Substitutions in a minibinder against iguanian ASC

The surface covered by this binder combined a helical face, where glycine and alanine lay among polar and charged side chains, with a neighbouring loop rich in nonpolar residues. It belonged to apoptosis-associated speck-like protein containing a CARD (ASC), isoform X1, from Iguania. All structures and binding effects here are model predictions, and experiments might show otherwise.

Target sequence: MAMARTVRDRLLEALDDLTEGELQRFKAKLRDFPVPEGYSHIPRGRLEKAGPVALADLLFQFYTEAKAPQMAAGVLEAIGCKPQAERLLLGATRNDACSKAPLPFMSASAVGNRMQATVPREQHFIDRHREALIQRTATVEGILDMLYGTILDDEQYQAISAKTTSQEKMRELYKLVPSWNRDCKDRLYKAIKMKNKFLIDDLEGQP

Starting binder, 79 residues: SNYMLEKLIEIVEKALKEGNFEEKKDEIIEMIRKIVRESDDSEENAFLYILFFFLEDGDEEGVKWALKELKKVLKRRQQ

At the start, binder helix 3 lay against target Q70, G74, E77 and A78 and reached the loop at F33 and P34. Binder W65, on helix 4, also rested on that loop. Each mutant was made from and compared with the template, meaning the best design so far.

Mutant 1. A46I, in helix 3, was predicted to be deleterious. The alanine had sat against target G74 and E77, whereas the mutant could not be placed reliably on the target. Glycine lets a partner helix approach closely, so there was probably too little room for a branched isoleucine. The starting design remained the template.

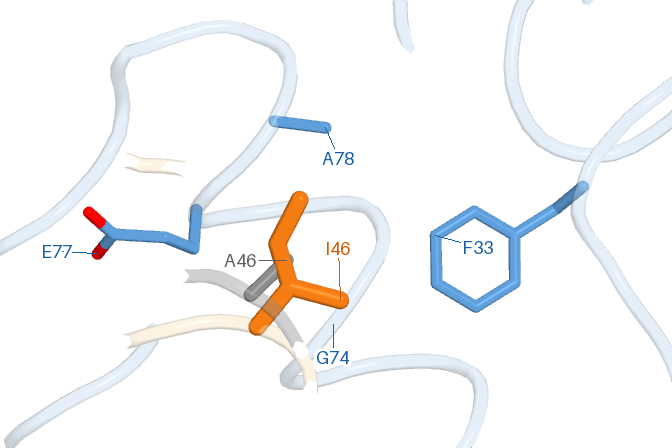
A46I near target F33, G74, E77 and A78, with the old side chain gray, the new one orange and target residues blue. Throughout, dashed lines are the polar contacts of just the one model drawn; some don't hold up in repeat predictions, and the text doesn't count them.

Mutant 2. V36Y, in helix 2, greatly improved predicted binding. Valine had made no lasting contact, but tyrosine hydrogen-bonded to target E77 and K82 and lay against E77 and F105. The binder shifted, bringing its A46 to target F33 and its Y49 to target A73 and A85, while its N45 and A46 left target E77. The long ring with its polar tip apparently bridged a gap that valine could not. This mutant became the template.

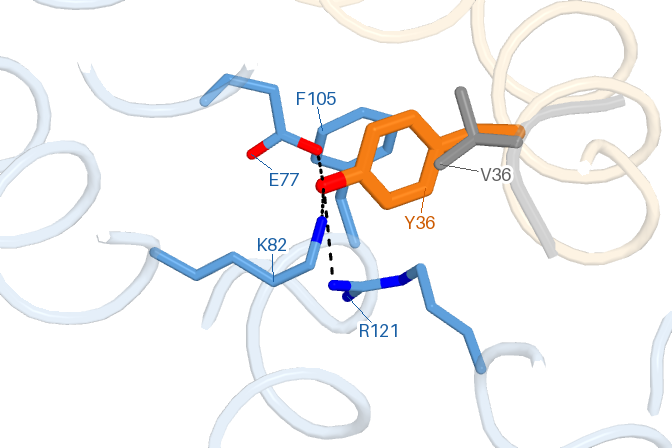
V36Y with target E77, K82, F105 and R121, the old binder overlaid on the new pose.

Mutant 3. Y36E was predicted to be damaging and was not kept. The tyrosine's hydrogen bonds and ring contacts gave way to a carboxylate close to target E77, and binder A46 lost target A78 as the pose moved. Repulsion between the two acids probably added to the cost of removing the ring.

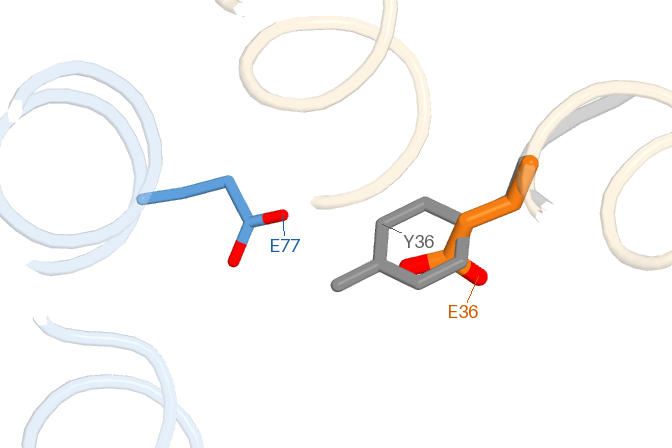
Y36E beside target E77, the old binder overlaid on the new pose.

Mutant 4. With E69V, in helix 4, predicted binding was essentially unchanged, and the template stood. Glutamate and valine both touched target P34, despite a shift in pose, suggesting that this contact needed side-chain carbons more than a charge.

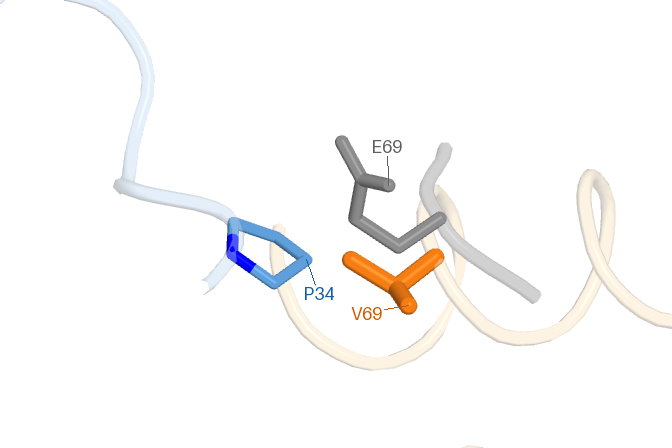
E69V beside target P34.

Mutant 5. D59Y, in the loop after helix 3, was predicted to be strongly deleterious and was discarded. Aspartate had formed a salt bridge with target K67. The mutant gave no trustworthy binding arrangement, so the cause remained uncertain, although a bulky ring may have been hard to accommodate here.

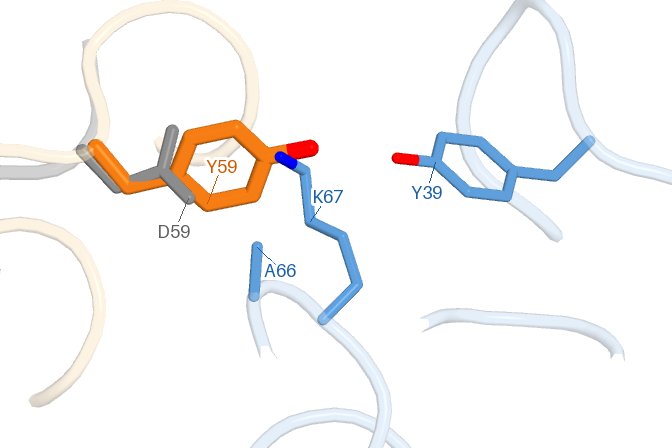
D59Y with target Y39, A66 and K67, the mutant overlaid on the earlier pose.

Mutant 6. The helix 2 substitution R33K was predicted to be neutral. Arginine had only grazed target F105, and lysine similarly brushed target L103 and M106 in a shifted pose that separated binder A46 from target F33. One marginal contact seemed as good as another, and the template kept arginine.

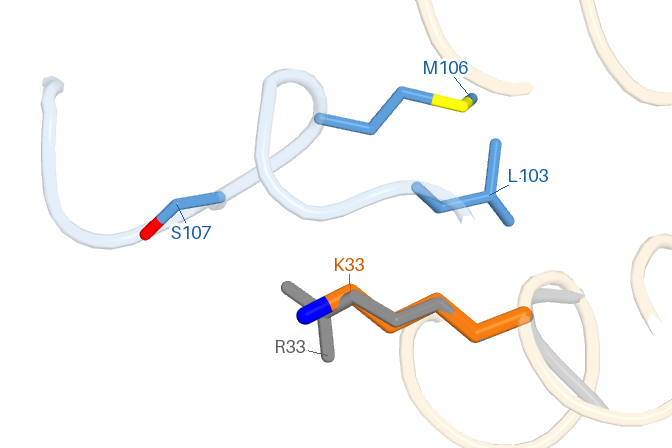
R33K with target L103, M106 and S107, the old binder overlaid on the new pose.

Mutant 7. F53M, in helix 3, was predicted to be highly advantageous. Phenylalanine had rested on target L89 and L90, whereas methionine nestled among P69, Q70, A73, L88 and L89. As the binder resettled, its N45 regained target E77, its F52 met target L89, and its Y49 left target A73. A flexible, unbranched side chain probably followed this largely nonpolar recess better than a rigid ring. The template now carried V36Y/F53M.

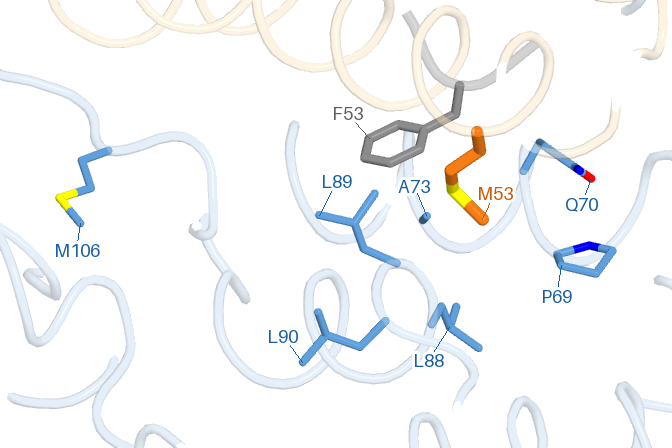
F53M among target P69, Q70, A73, L88, L89 and L90.

Mutant 8. R33I left predicted binding about the same and was not adopted. In the new template, arginine leaned on target P102, while isoleucine met P104 after a shift in pose. Exchanging one proline contact for another appeared to be an even trade.

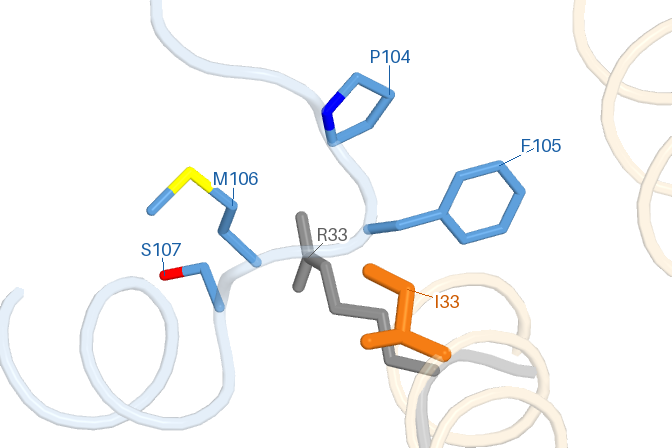
R33I with target P104, F105, M106 and S107, the old binder overlaid on the new pose.

Mutant 9. D40Q, in the loop before helix 3, was predicted to be neutral. Neither side chain engaged the target consistently, which probably explained why removing the charge mattered so little. Aspartate stayed in the template.

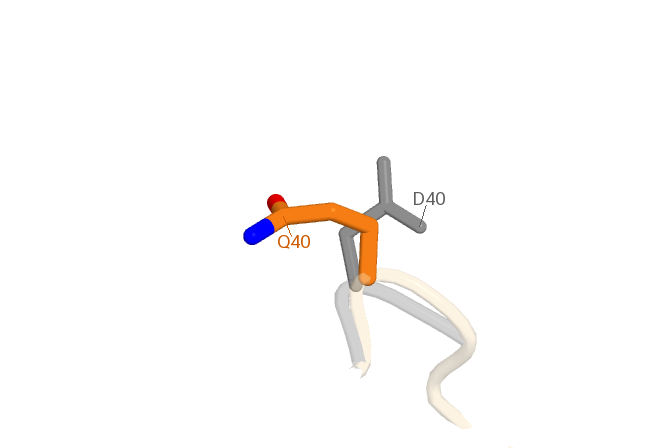
D40Q, the old binder overlaid on the new pose, with no target residue near enough to draw.

Mutant 10. R33V was predicted to be tolerated, without displacing the template. The pose moved, and the short valine found no stable replacement for arginine's contact with target P102. Together with the lysine and isoleucine mutants, this suggested that binder position 33 contributed little.

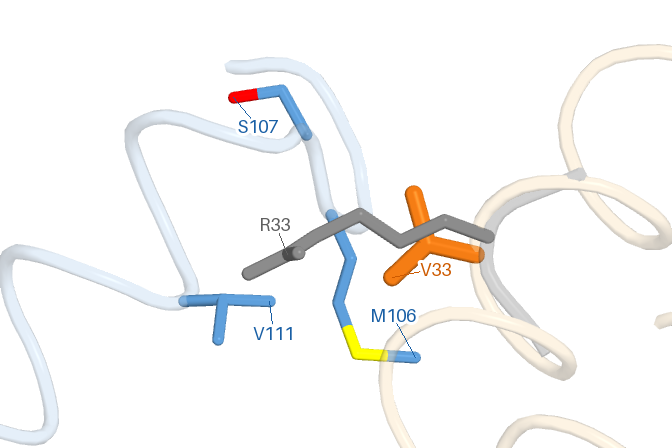
R33V with target M106, S107 and V111, the old binder overlaid on the new pose.

Mutant 11. I50N, in helix 3, sharply reduced predicted binding. Isoleucine had covered target F33, Q70 and G74. Asparagine instead hydrogen-bonded to the backbone of target Q70, and binder M53 lost target P69. The new bond probably could not repay the lost hydrophobic packing and the cost of stripping water from an amide. Isoleucine was retained.

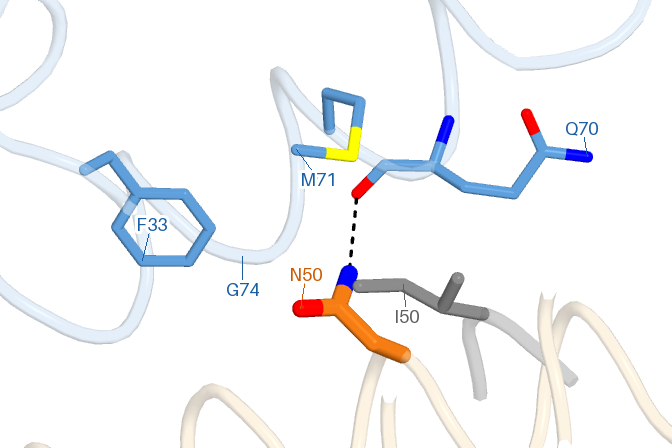
I50N among target F33, Q70, M71 and G74.

Mutant 12. Y36F was predicted to be deleterious, so tyrosine stayed. Phenylalanine preserved the ring contacts with target E77 and F105 but could not hydrogen-bond to E77 and K82. Because only the hydroxyl had been removed, the comparison pointed to those bonds as part of tyrosine's advantage.

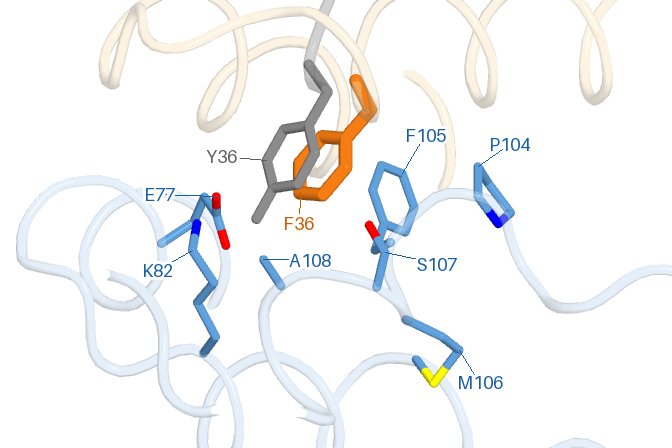
Y36F with nearby target residues including E77, K82 and F105.

Mutant 13. For S42V, early in helix 3, the predicted effect was neutral and the template was unchanged. Valine touched target A78 as serine had, although binder A46 lost that residue when the pose shifted. The site seemed to accept either a polar or a nonpolar side chain of modest size.

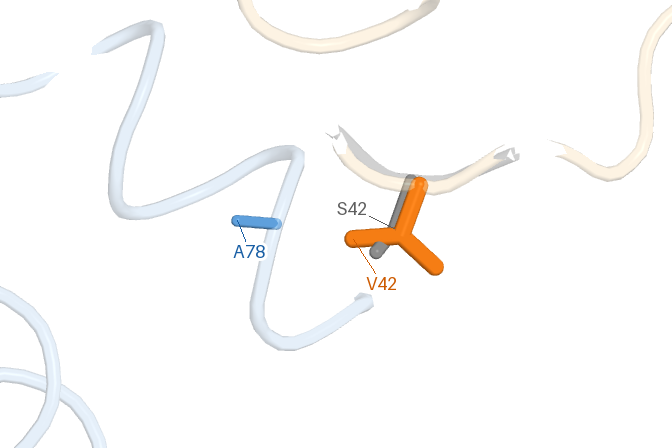
S42V beside target A78.

Mutant 14. F47I, in helix 3, was predicted to be damaging and was set aside. The ring had lain against target F33 and P34, whereas isoleucine scarcely reached F33. New contacts from binder I29 and I32 to target P104, and from binder I50 to target M71, did not compensate. Hydrophobicity alone was apparently insufficient without the ring's reach and flat face.

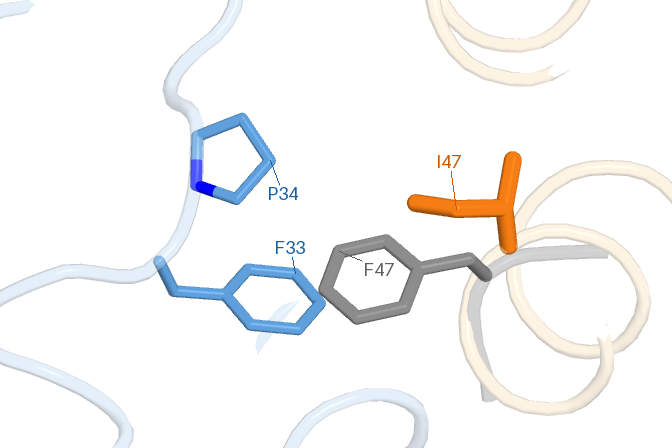
F47I beside target F33 and P34.

Mutant 15. Y49L, also in helix 3, was predicted to be tolerated. Tyrosine had spanned target E77, A85 and L89, and leucine held only L89. In the altered pose binder A46 picked up target E77, perhaps offsetting the loss. The template kept tyrosine.

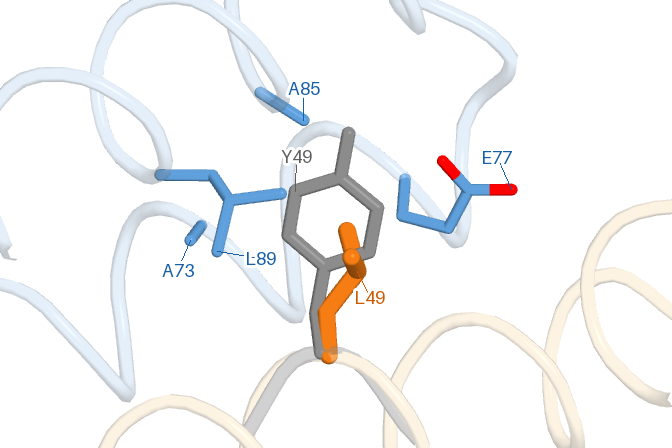
Y49L with target A73, E77, A85 and L89, the old binder overlaid on the new pose.

Mutant 16. After the charge reversal E38K, in helix 2, predicted binding was effectively unchanged. Glutamate had lacked a regular partner, while lysine formed a salt bridge with target E155 in a shifted pose. Ion pairs at a surface often yield little because water competes for both charges, which may have applied here. The substitution was not carried forward.

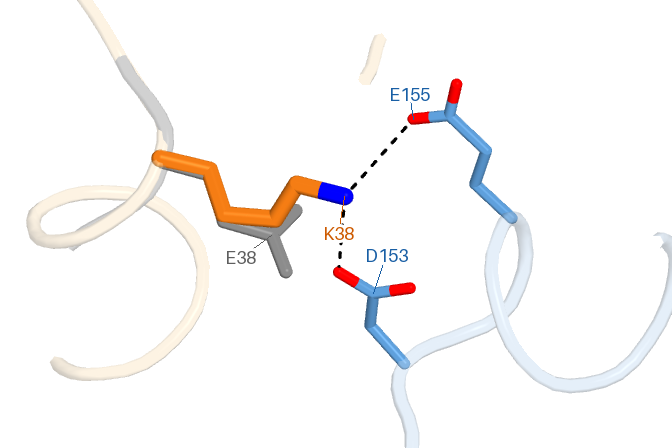
E38K with target D153 and E155, the old binder overlaid on the new pose.

Mutant 17. D59K was predicted to be neutral, leaving the template in place. The salt bridge to target K67 disappeared, and lysine found no consistent partner. Elsewhere, binder I29 gained target P104 and binder A46 lost target A78. The bridge thus appeared dispensable, so the predicted damage from D59Y more likely came from introducing tyrosine than from losing aspartate.

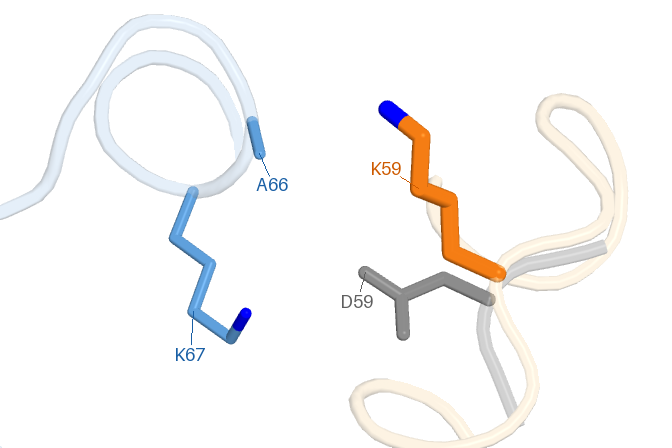
D59K near target A66 and K67.

The best design overall was V36Y/F53M, which had a confidently modelled interface and greatly improved predicted binding relative to the start.

Final sequence: SNYMLEKLIEIVEKALKEGNFEEKKDEIIEMIRKIYRESDDSEENAFLYILFMFLEDGDEEGVKWALKELKKVLKRRQQ

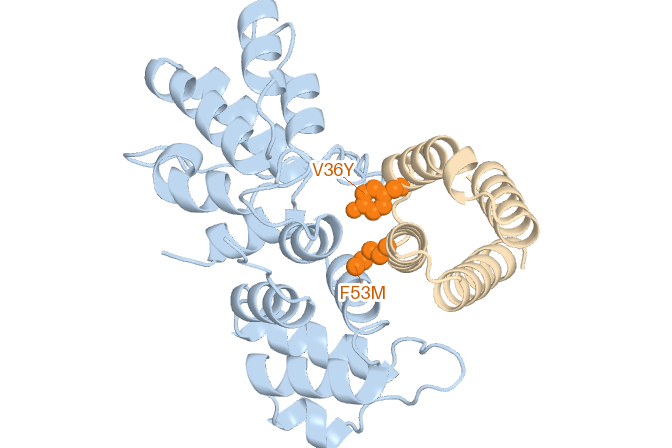
The final complex, with the target pale blue, the binder pale orange and the V36Y/F53M side chains as orange spheres.

Against this target, the predictions favored a closely fitted, nonpolar face on binder helix 3. That meant a small alanine at 46 opposite target G74, an aromatic ring at 47 against target F33 and P34, a hydrophobic side chain at 50 over target F33 and G74, and a flexible methionine at 53 between target P69, A73, L88 and L89. On helix 2 they favored tyrosine at 36, with its ring on target F105 and its hydroxyl bonded to target E77 and K82. Binder F54, D57 and W65 also contacted the target but were never varied, so their importance remained untested.

The substitutions tried at binder positions 33, 38, 40, 42, 49 and 69 made little predicted difference, as did gaining a salt bridge with E38K or losing one with D59K. The predictions argued against branched bulk at 46, trading away the ring at 47, a polar amide at 50, tyrosine at 59, and either an acid or a ring without its hydroxyl at 36.